The target is a bacterial DUF503 domain-containing protein.

Target sequence: MLVAICQIEMLIIDSHSLKDKRSVVKSLKERIRQKFNVSIAEVAENDHHSLALLGVAIVSNNKRHLEQIFTKILTFIEQDGRVEIVRQLFELG

Starting minibinder: QSSWREVARDAIEHLRGAARELEEDPDDPLVRRNYEEHVAVVEALLRRARRDGDEAGLREIREEFRAIRRSQ

Predicted complex (target, then binder):
Amino acid sequence: MLVAICQIEMLIIDSHSLKDKRSVVKSLKERIRQKFNVSIAEVAENDHHSLALLGVAIVSNNKRHLEQIFTKILTFIEQDGRVEIVRQLFELG
Amino acid sequence: QSSWREVARDAIEHLRGAARELEEDPDDPLVRRNYEEHVAVVEALLRRARRDGDEAGLREIREEFRAIRRSQ
């Protein structure tokens, strides 16, 4: 078994407060958690009203499948329309 | 402080669910595989915390993990 520990930094479009950001991030996190068999949460909180960092842990039989799941998660986030991905990191754990 | 504590908490919740399923179907190889997958996730997160000097932030999760493992 292989585990990927991933980071996804997002800019929340049209966020004007920490409350706006947290609402979008919570909604997106829960949708990802329901659609993909992954462990996911916000990794670090900051006071920026429009930047958020998600941490994701993915398990699979091989690295190629881990990369495919990560790519599907990124595509899912991009299609949401409320955020823009500004940085991503994929690491084997 | 611990940036990965919430991810590890989520992983423990998955592991608890997998452990309950394994108790109900201990001889099903797919149920056992799923349990072992969630064990691997928690282990990877605990290794990352040790690497990052953040073991104290995950002490409760480590204790919960050990308790789940002993019950299986």

All structures and binding outcomes here are model predictions, and experiments might show otherwise.

## Mutant 1

What do E6N, E13W and E37D do to the starting design? Binder Glu6 grazes target Ala41 and Glu42, Glu13 has no steady contact, and Glu37 rests on target Met1 and Val59.

The mutant is far inferior by the score. Asn6 gains a backbone hydrogen bond to target Glu42, but the shorter Asp37 loses Met1, and binder Arg33 loses its hydrogen bond to target Asn61. These losses may outweigh the gain.

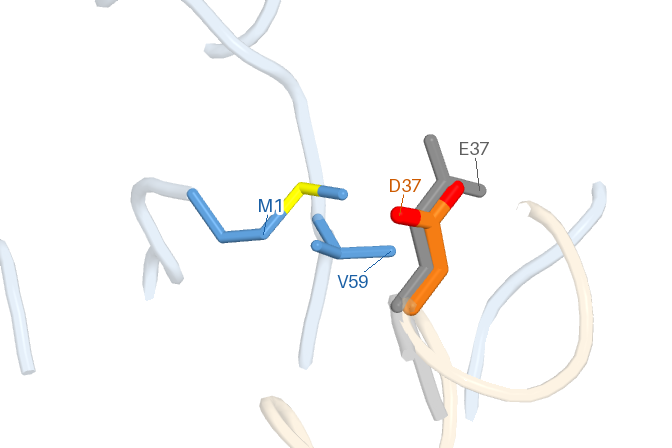
E37D beside target Met1 and Val59, with the old side chain gray, the new one orange and target residues blue. The close-ups each come from a single predicted structure, whose polar contacts are dashed; a bond that most other predictions lack is treated as absent in the text.

## Mutant 2

How do E13S and R48E fare? Binder Glu13 has no lasting partner, while Arg48, on helix 2, lies against target Ile5 and forms a salt bridge with Glu91.

By the score, this mutant is inferior. Glu48 still meets Ile5 but brings a negative charge near Glu91, so repulsion is a likely cause.

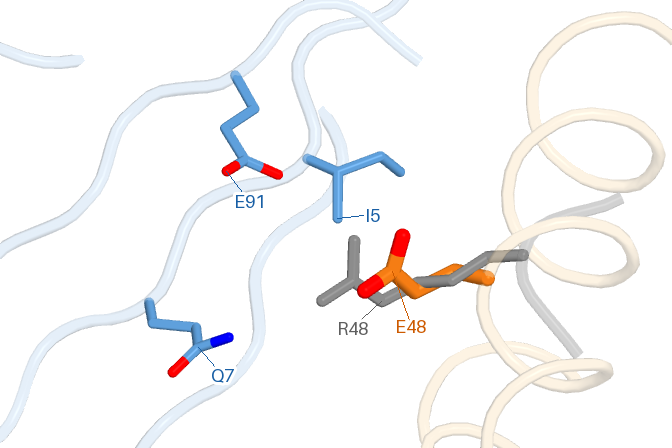
R48E with target Ile5, Gln7 and Glu91.

## Mutant 3

What follows from V7E and D10G, both on helix 1? Binder Val7 covers target strand residues Ser39, Ala41 and Gly55. Asp10 touches target Ser39, salt-bridges target Arg33 and hydrogen-bonds to the Ile40 backbone.

The result is far inferior, with no reliable binding pose. Burying a charge at position 7 is probably costly, and glycine cannot replace Asp10's side-chain bonds.

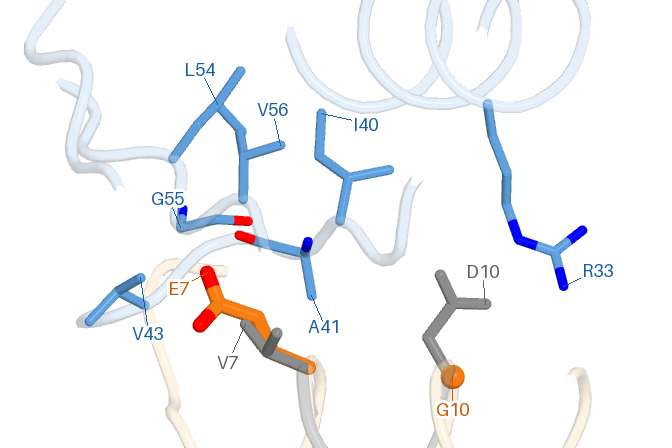
V7E and D10G laid onto the earlier pose, near target Arg33, Ile40, Ala41 and Gly55.

## Mutant 4

What about S3I, D10L and R33M? Binder Ser3 touches target Val43, Asp10 pairs with target Arg33, and the binder's own Arg33 contacts target Met1 and Asn61.

The score rates it far inferior. Ile3 adds contact with target Gln7 and Leu53, but Leu10 merely rests on Ala41 and Met33 only brushes Met1. The extra nonpolar contact apparently cannot repay the lost polar bonds.

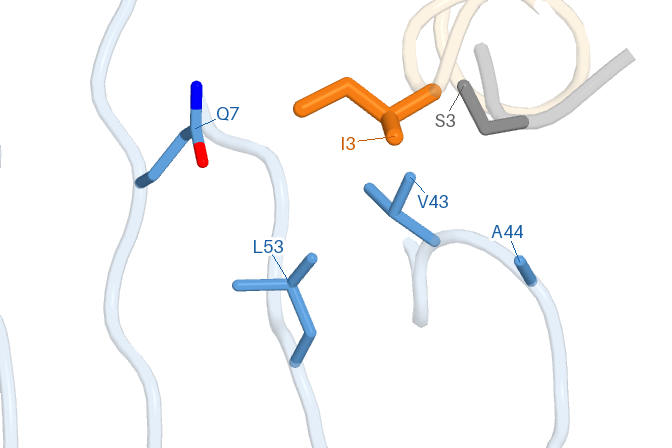
S3I among target Gln7, Val43, Ala44 and Leu53.

## Mutant 5

How do E36N and E37D compare with the running best? Binder Glu36 skims target Met1, and Glu37 lies against Met1 and Val59.

They prove inferior. Neither new residue holds Met1, though Asp37 keeps Val59, which suggests that side-chain length matters here.

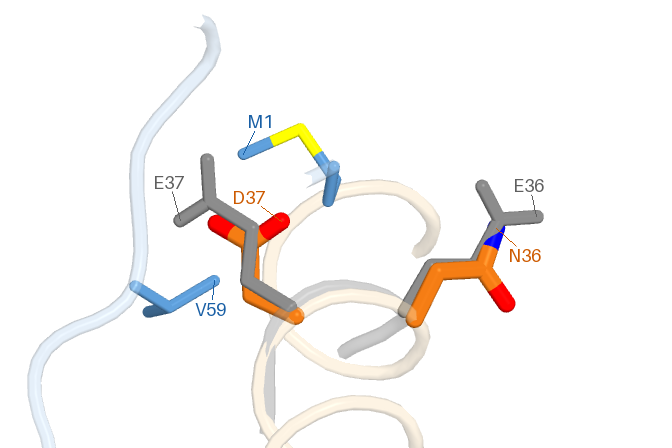
E36N and E37D near target Met1 and Val59.

## Mutant 6

Where do H14R and V41I lead? Binder His14 touches target Ser39 and hydrogen-bonds to the Val38 backbone, while Val41 sits on target Val59.

The score is about level, so the running best stays. Arg14 bonds to the backbones of target Arg33 and Val38, but approaches Arg33's like charge, perhaps cancelling the gain. Ile41 keeps Val59.

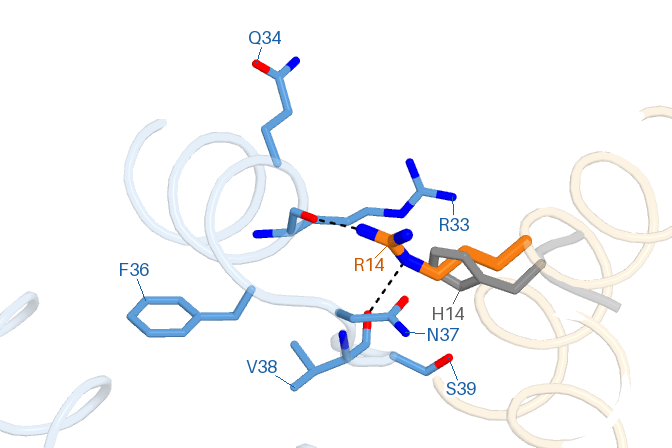
H14R near target Arg33, Val38 and Ser39.

## Mutant 7

What happens with R33K, A40P and L45Y on helix 2? Binder Arg33 contacts target Met1 and Asn61, Ala40 grazes Met1 and Val3, and Leu45 meets Ala57.

This mutant is far inferior and cannot be placed confidently. Proline may disrupt the helix and tyrosine may crowd the strand, but their effects are not separated.

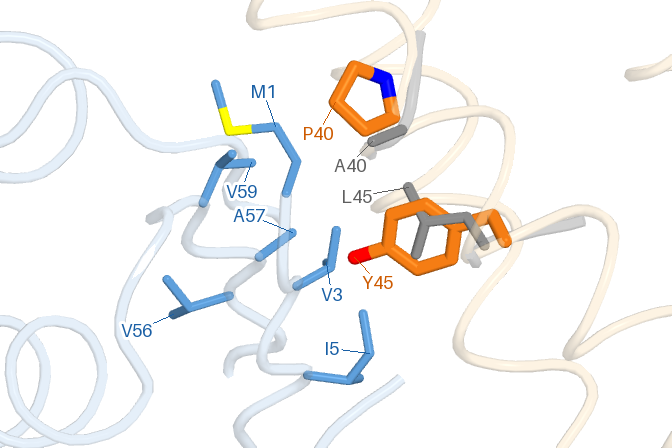
L45Y and A40P near target Met1, Val3, Ile5 and Ala57.

## Mutant 8

What comes of S3A, E6K and D10N? Binder Ser3 touches target Val43, Glu6 skims Ala41 and Glu42, and Asp10 bonds to target Arg33 and Ile40.

By the score, the combination is far inferior. Ala3 keeps Val43 and Lys6 gains a salt bridge to target Glu45, but neutral Asn10 loses both bonds. Aspartate's shape without its charge seems insufficient.

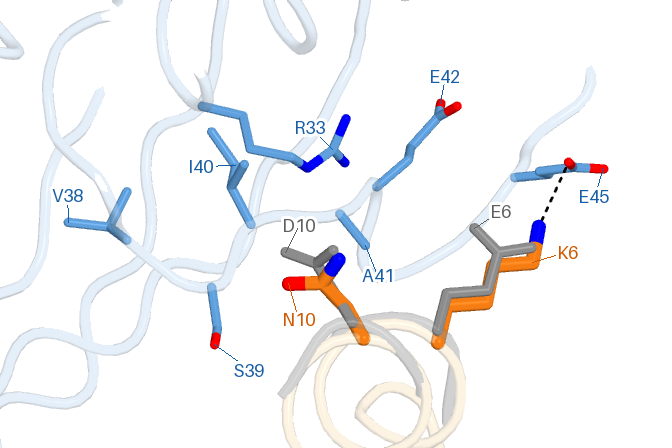
D10N and E6K near target Arg33, Ser39, Ile40 and Glu45.

## Mutant 9

How do D10Q, E37F and A44W perform? Binder Asp10 pairs with target Arg33, Glu37 covers Met1 and Val59, and Ala44 sits against Val3.

They are far inferior, and no trustworthy pose emerges. The salt bridge becomes impossible, and two bulky rings may hold helix 2 away from the target's strands.

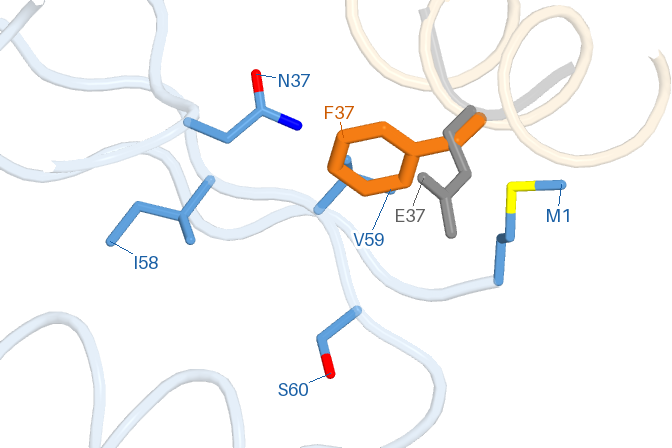
E37F laid onto the earlier pose, near target Met1, Asn37 and Val59.

## Mutant 10

What is the effect of E6P, E37D and V41I? Binder Glu6 lightly touches target Ala41 and Glu42, Glu37 meets Met1 and Val59, and Val41 also meets Val59.

The mutant comes out far inferior. Asp37 and Ile41 keep those partners, while binder His14 loses target Ser39. The contacts explain little, though proline may distort helix 1.

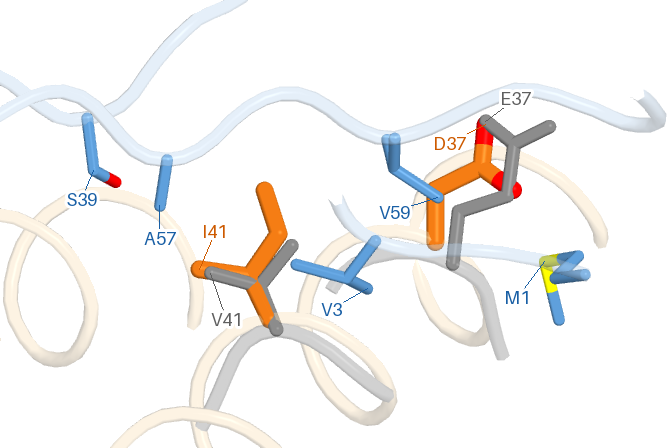
V41I and E37D near target Met1, Val3 and Val59.

## Mutant 11

What do E23R and H38Q bring? Binder Glu23 has no steady target contact, and His38 only brushes target Asn37.

This mutant is superior by the score, and both swaps enter the running best. Arg23 still lacks a partner and Gln38 still brushes Asn37, so the contacts leave the gain unexplained.

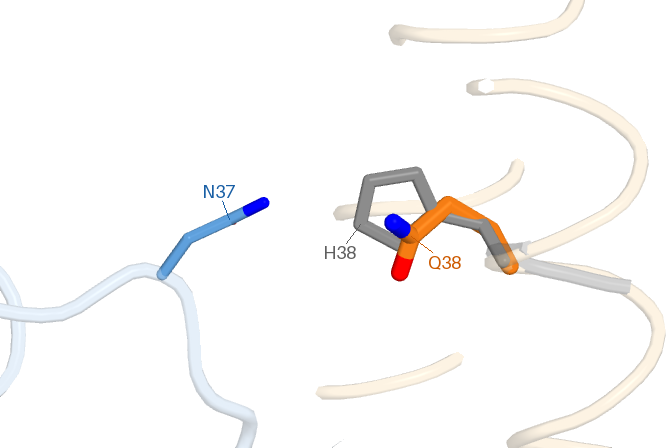
H38Q beside target Asn37.

## Mutant 12

How do H14T and R48N fare? In the running best, binder His14 skims target Arg33 and the stretch from Asn37 to Ser39, while Arg48 engages Ile5 and Glu91.

The score finds them far inferior. Thr14 loses steady contact, and Asn48 hardly reaches Ile5 and makes no salt bridge. Both may be too short, although binder Leu45 gains contact with target Ile5 and Ala57.

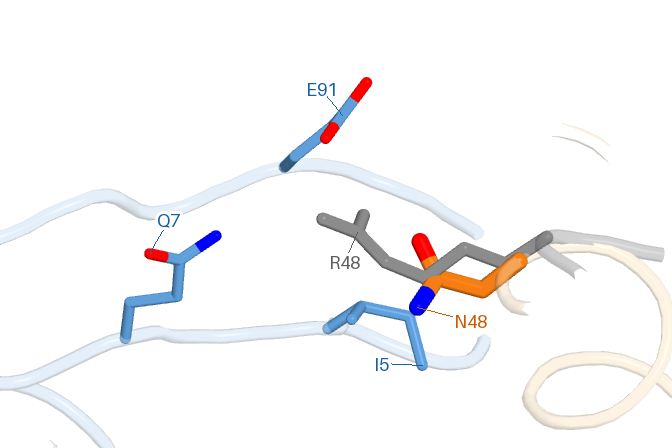
R48N with target Ile5, Gln7 and Glu91.

## Mutant 13

What follows from E6Y, D10Q and Q38N? Binder Glu6 grazes target Ala41 and Glu42, Asp10 bonds to target Arg33 and Ile40, and Gln38 brushes Asn37.

The outcome is far inferior. Tyr6 makes only glancing contacts and Asn38 no steady ones. Gln10 preserves the Ile40 hydrogen bond, pointing to the missing salt bridge as a likely cost, despite a new one between binder Arg51 and target Glu91.

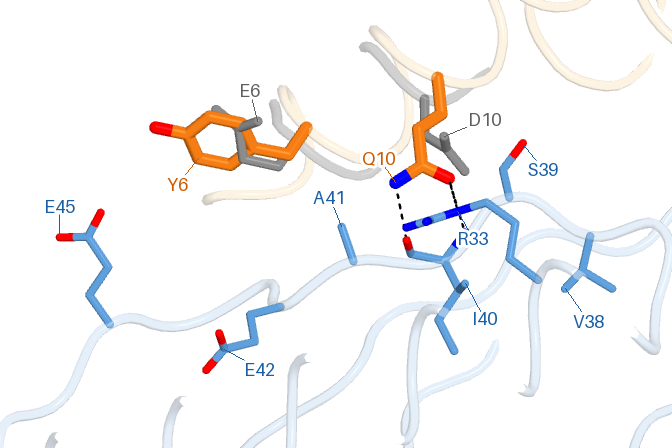
D10Q and E6Y near target Arg33, Ile40, Glu42 and Glu45.

## Mutant 14

What about V41L and E64A? Binder Val41 rests on target Val59, while Glu64, on helix 3, has no lasting target contact.

This pair is far inferior by the score. Leu41 keeps Val59 and adds target Ala57, so the contacts do not account for the drop. Leucine's shape might fit poorly, or Glu64 might support the binder's fold.

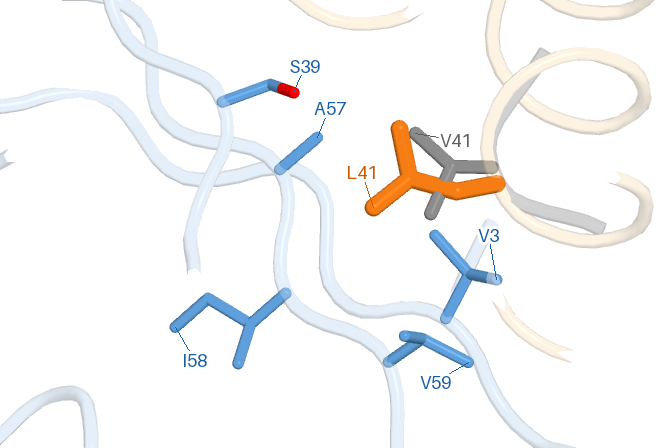
V41L near target Val3, Ala57 and Val59.

## Mutant 15

Where do V7I, D10G and A44T lead? Binder Val7 lies on target Ala41 and Gly55, Asp10 bonds to target Arg33 and Ile40, and Ala44 meets Val3.

The mutant is far inferior, with its pose uncertain. Removing Asp10's side chain is again a plausible cause, though the larger residues at 7 and 44 could contribute.

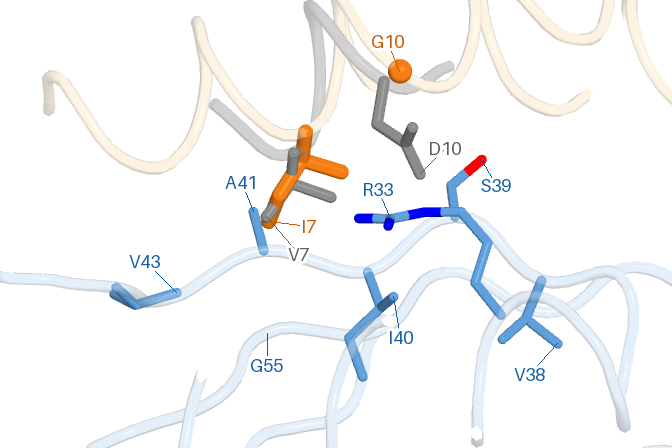
V7I and D10G near target Arg33, Ile40, Ala41 and Gly55.

## Mutant 16

What happens with S2P and A11T? Binder Ser2, in the opening loop, grazes target Val43, and Ala11 grazes target Ser39.

The score rates this mutant superior, making it the running best. Pro2 settles against Val43, and Thr11 hydrogen-bonds to Ser39. Either could help, and proline may also stiffen the loop.

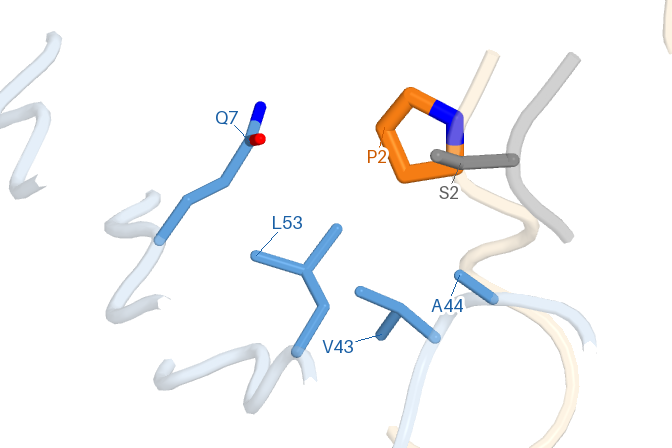
S2P near target Gln7, Val43, Ala44 and Leu53.

## Mutant 17

How do S3N, T11A and R48K perform? Binder Ser3 shares a backbone hydrogen bond with target Val43, Thr11 bonds to Ser39, and Arg48 engages Ile5 and Glu91.

They are superior by the score, and all carry forward. Asn3 keeps the Val43 bond, and the restored Ala11 bonds to Ser39 through its backbone. Lys48 keeps Ile5 without the salt bridge, so that bridge appears dispensable. The contacts offer no clear reason for the gain.

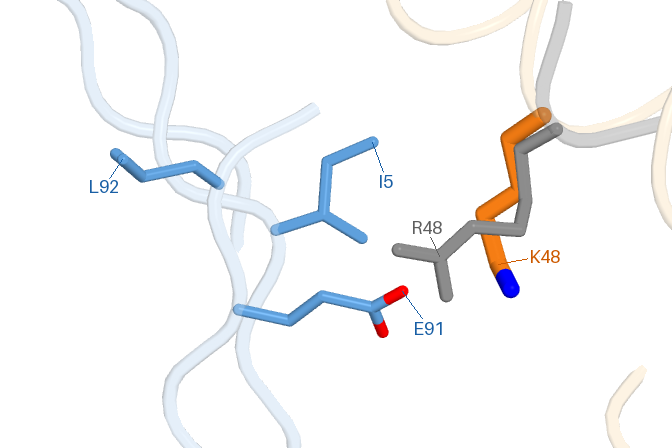
R48K with target Ile5, Glu91 and Leu92.

## Mutant 18

What do R33W and A40K do? Binder Arg33 hydrogen-bonds to target Asn61, and Ala40 sits against target Met1.

This mutant is inferior to the running best. Both new residues lie against Met1, but the Asn61 bond is gone, which may explain the decline.

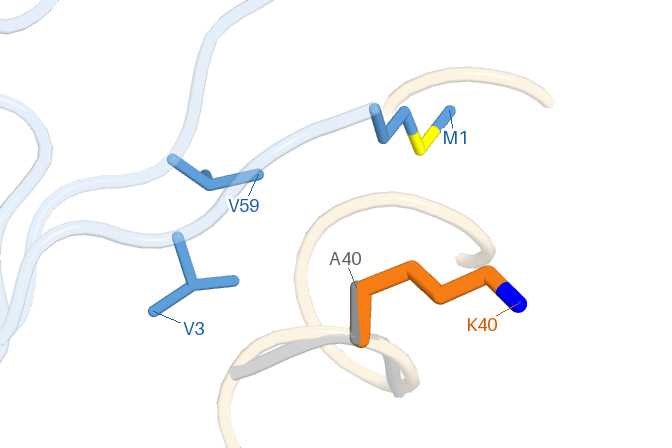
A40K near target Met1, Val3 and Val59.

## Mutant 19

What comes of D10F and A11M? Binder Asp10 bonds to target Arg33 and Ile40, and Ala11's backbone bonds to target Ser39.

By the score, the result is far inferior. Phe10 rests on target Ala41 and Met11 on Ser39 and Ile40, but the polar bonds vanish. Binder Asn3 also loses its Val43 bond, and Val7 leaves Ser39 and Ala41, suggesting that the added bulk displaces helix 1.

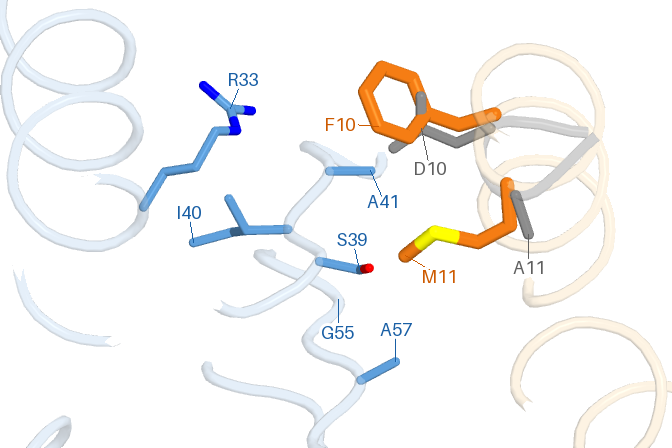
D10F and A11M near target Arg33, Ser39, Ile40 and Ala41, with the old binder laid onto the new pose.

## What the target wants

The overall best is mutant 17, which carries S2P, S3N, E23R, H38Q and R48K. It is far superior to the start by the score, and its predicted interface is confident.

Final sequence: QPNWREVARDAIEHLRGAARELREDPDDPLVRRNYEEQVAVVEALLRKARRDGDEAGLREIREEFRAIRRSQ

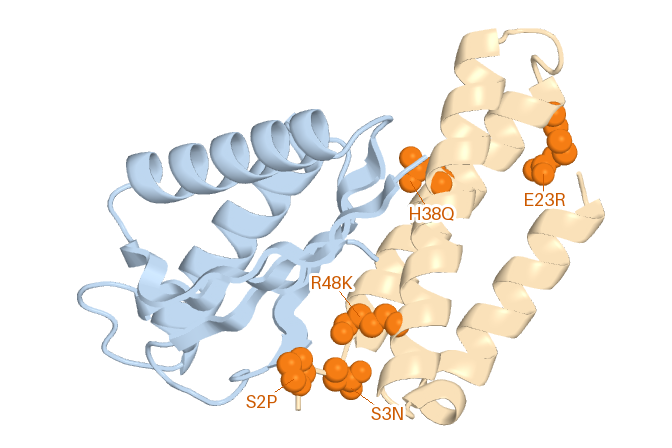
The final complex, with the target pale blue, the binder pale orange and side chains that differ from the start as orange spheres.

The predictions favor aspartate at binder position 10, pairing with target Arg33 and bonding to the Ile40 backbone. Every mutant replacing it is far inferior, although each carries other swaps too. Nearby, the favored design has compact Val7 and Ala11 against the target's strands, with His14 on Ser39. Trp4, never varied, covers target Ile5, Gln7, Val43 and Gly55, while Pro2 and the Asn3 backbone hold Val43.

On helix 2, the predictions favor Arg33 reaching target Asn61, full-length Glu37 over Met1 and Val59, and small Ala40 and Ala44 against Met1 and Val3. Position 41 suits valine, or perhaps isoleucine, against target Val59. Position 48 appears to want a long, positive side chain over target Ile5.

The patterns to avoid, as modelled, are trading polar bonds for hydrophobic bulk, placing proline within the contacting helices, burying a charge at position 7 and bringing an acidic residue near target Glu91.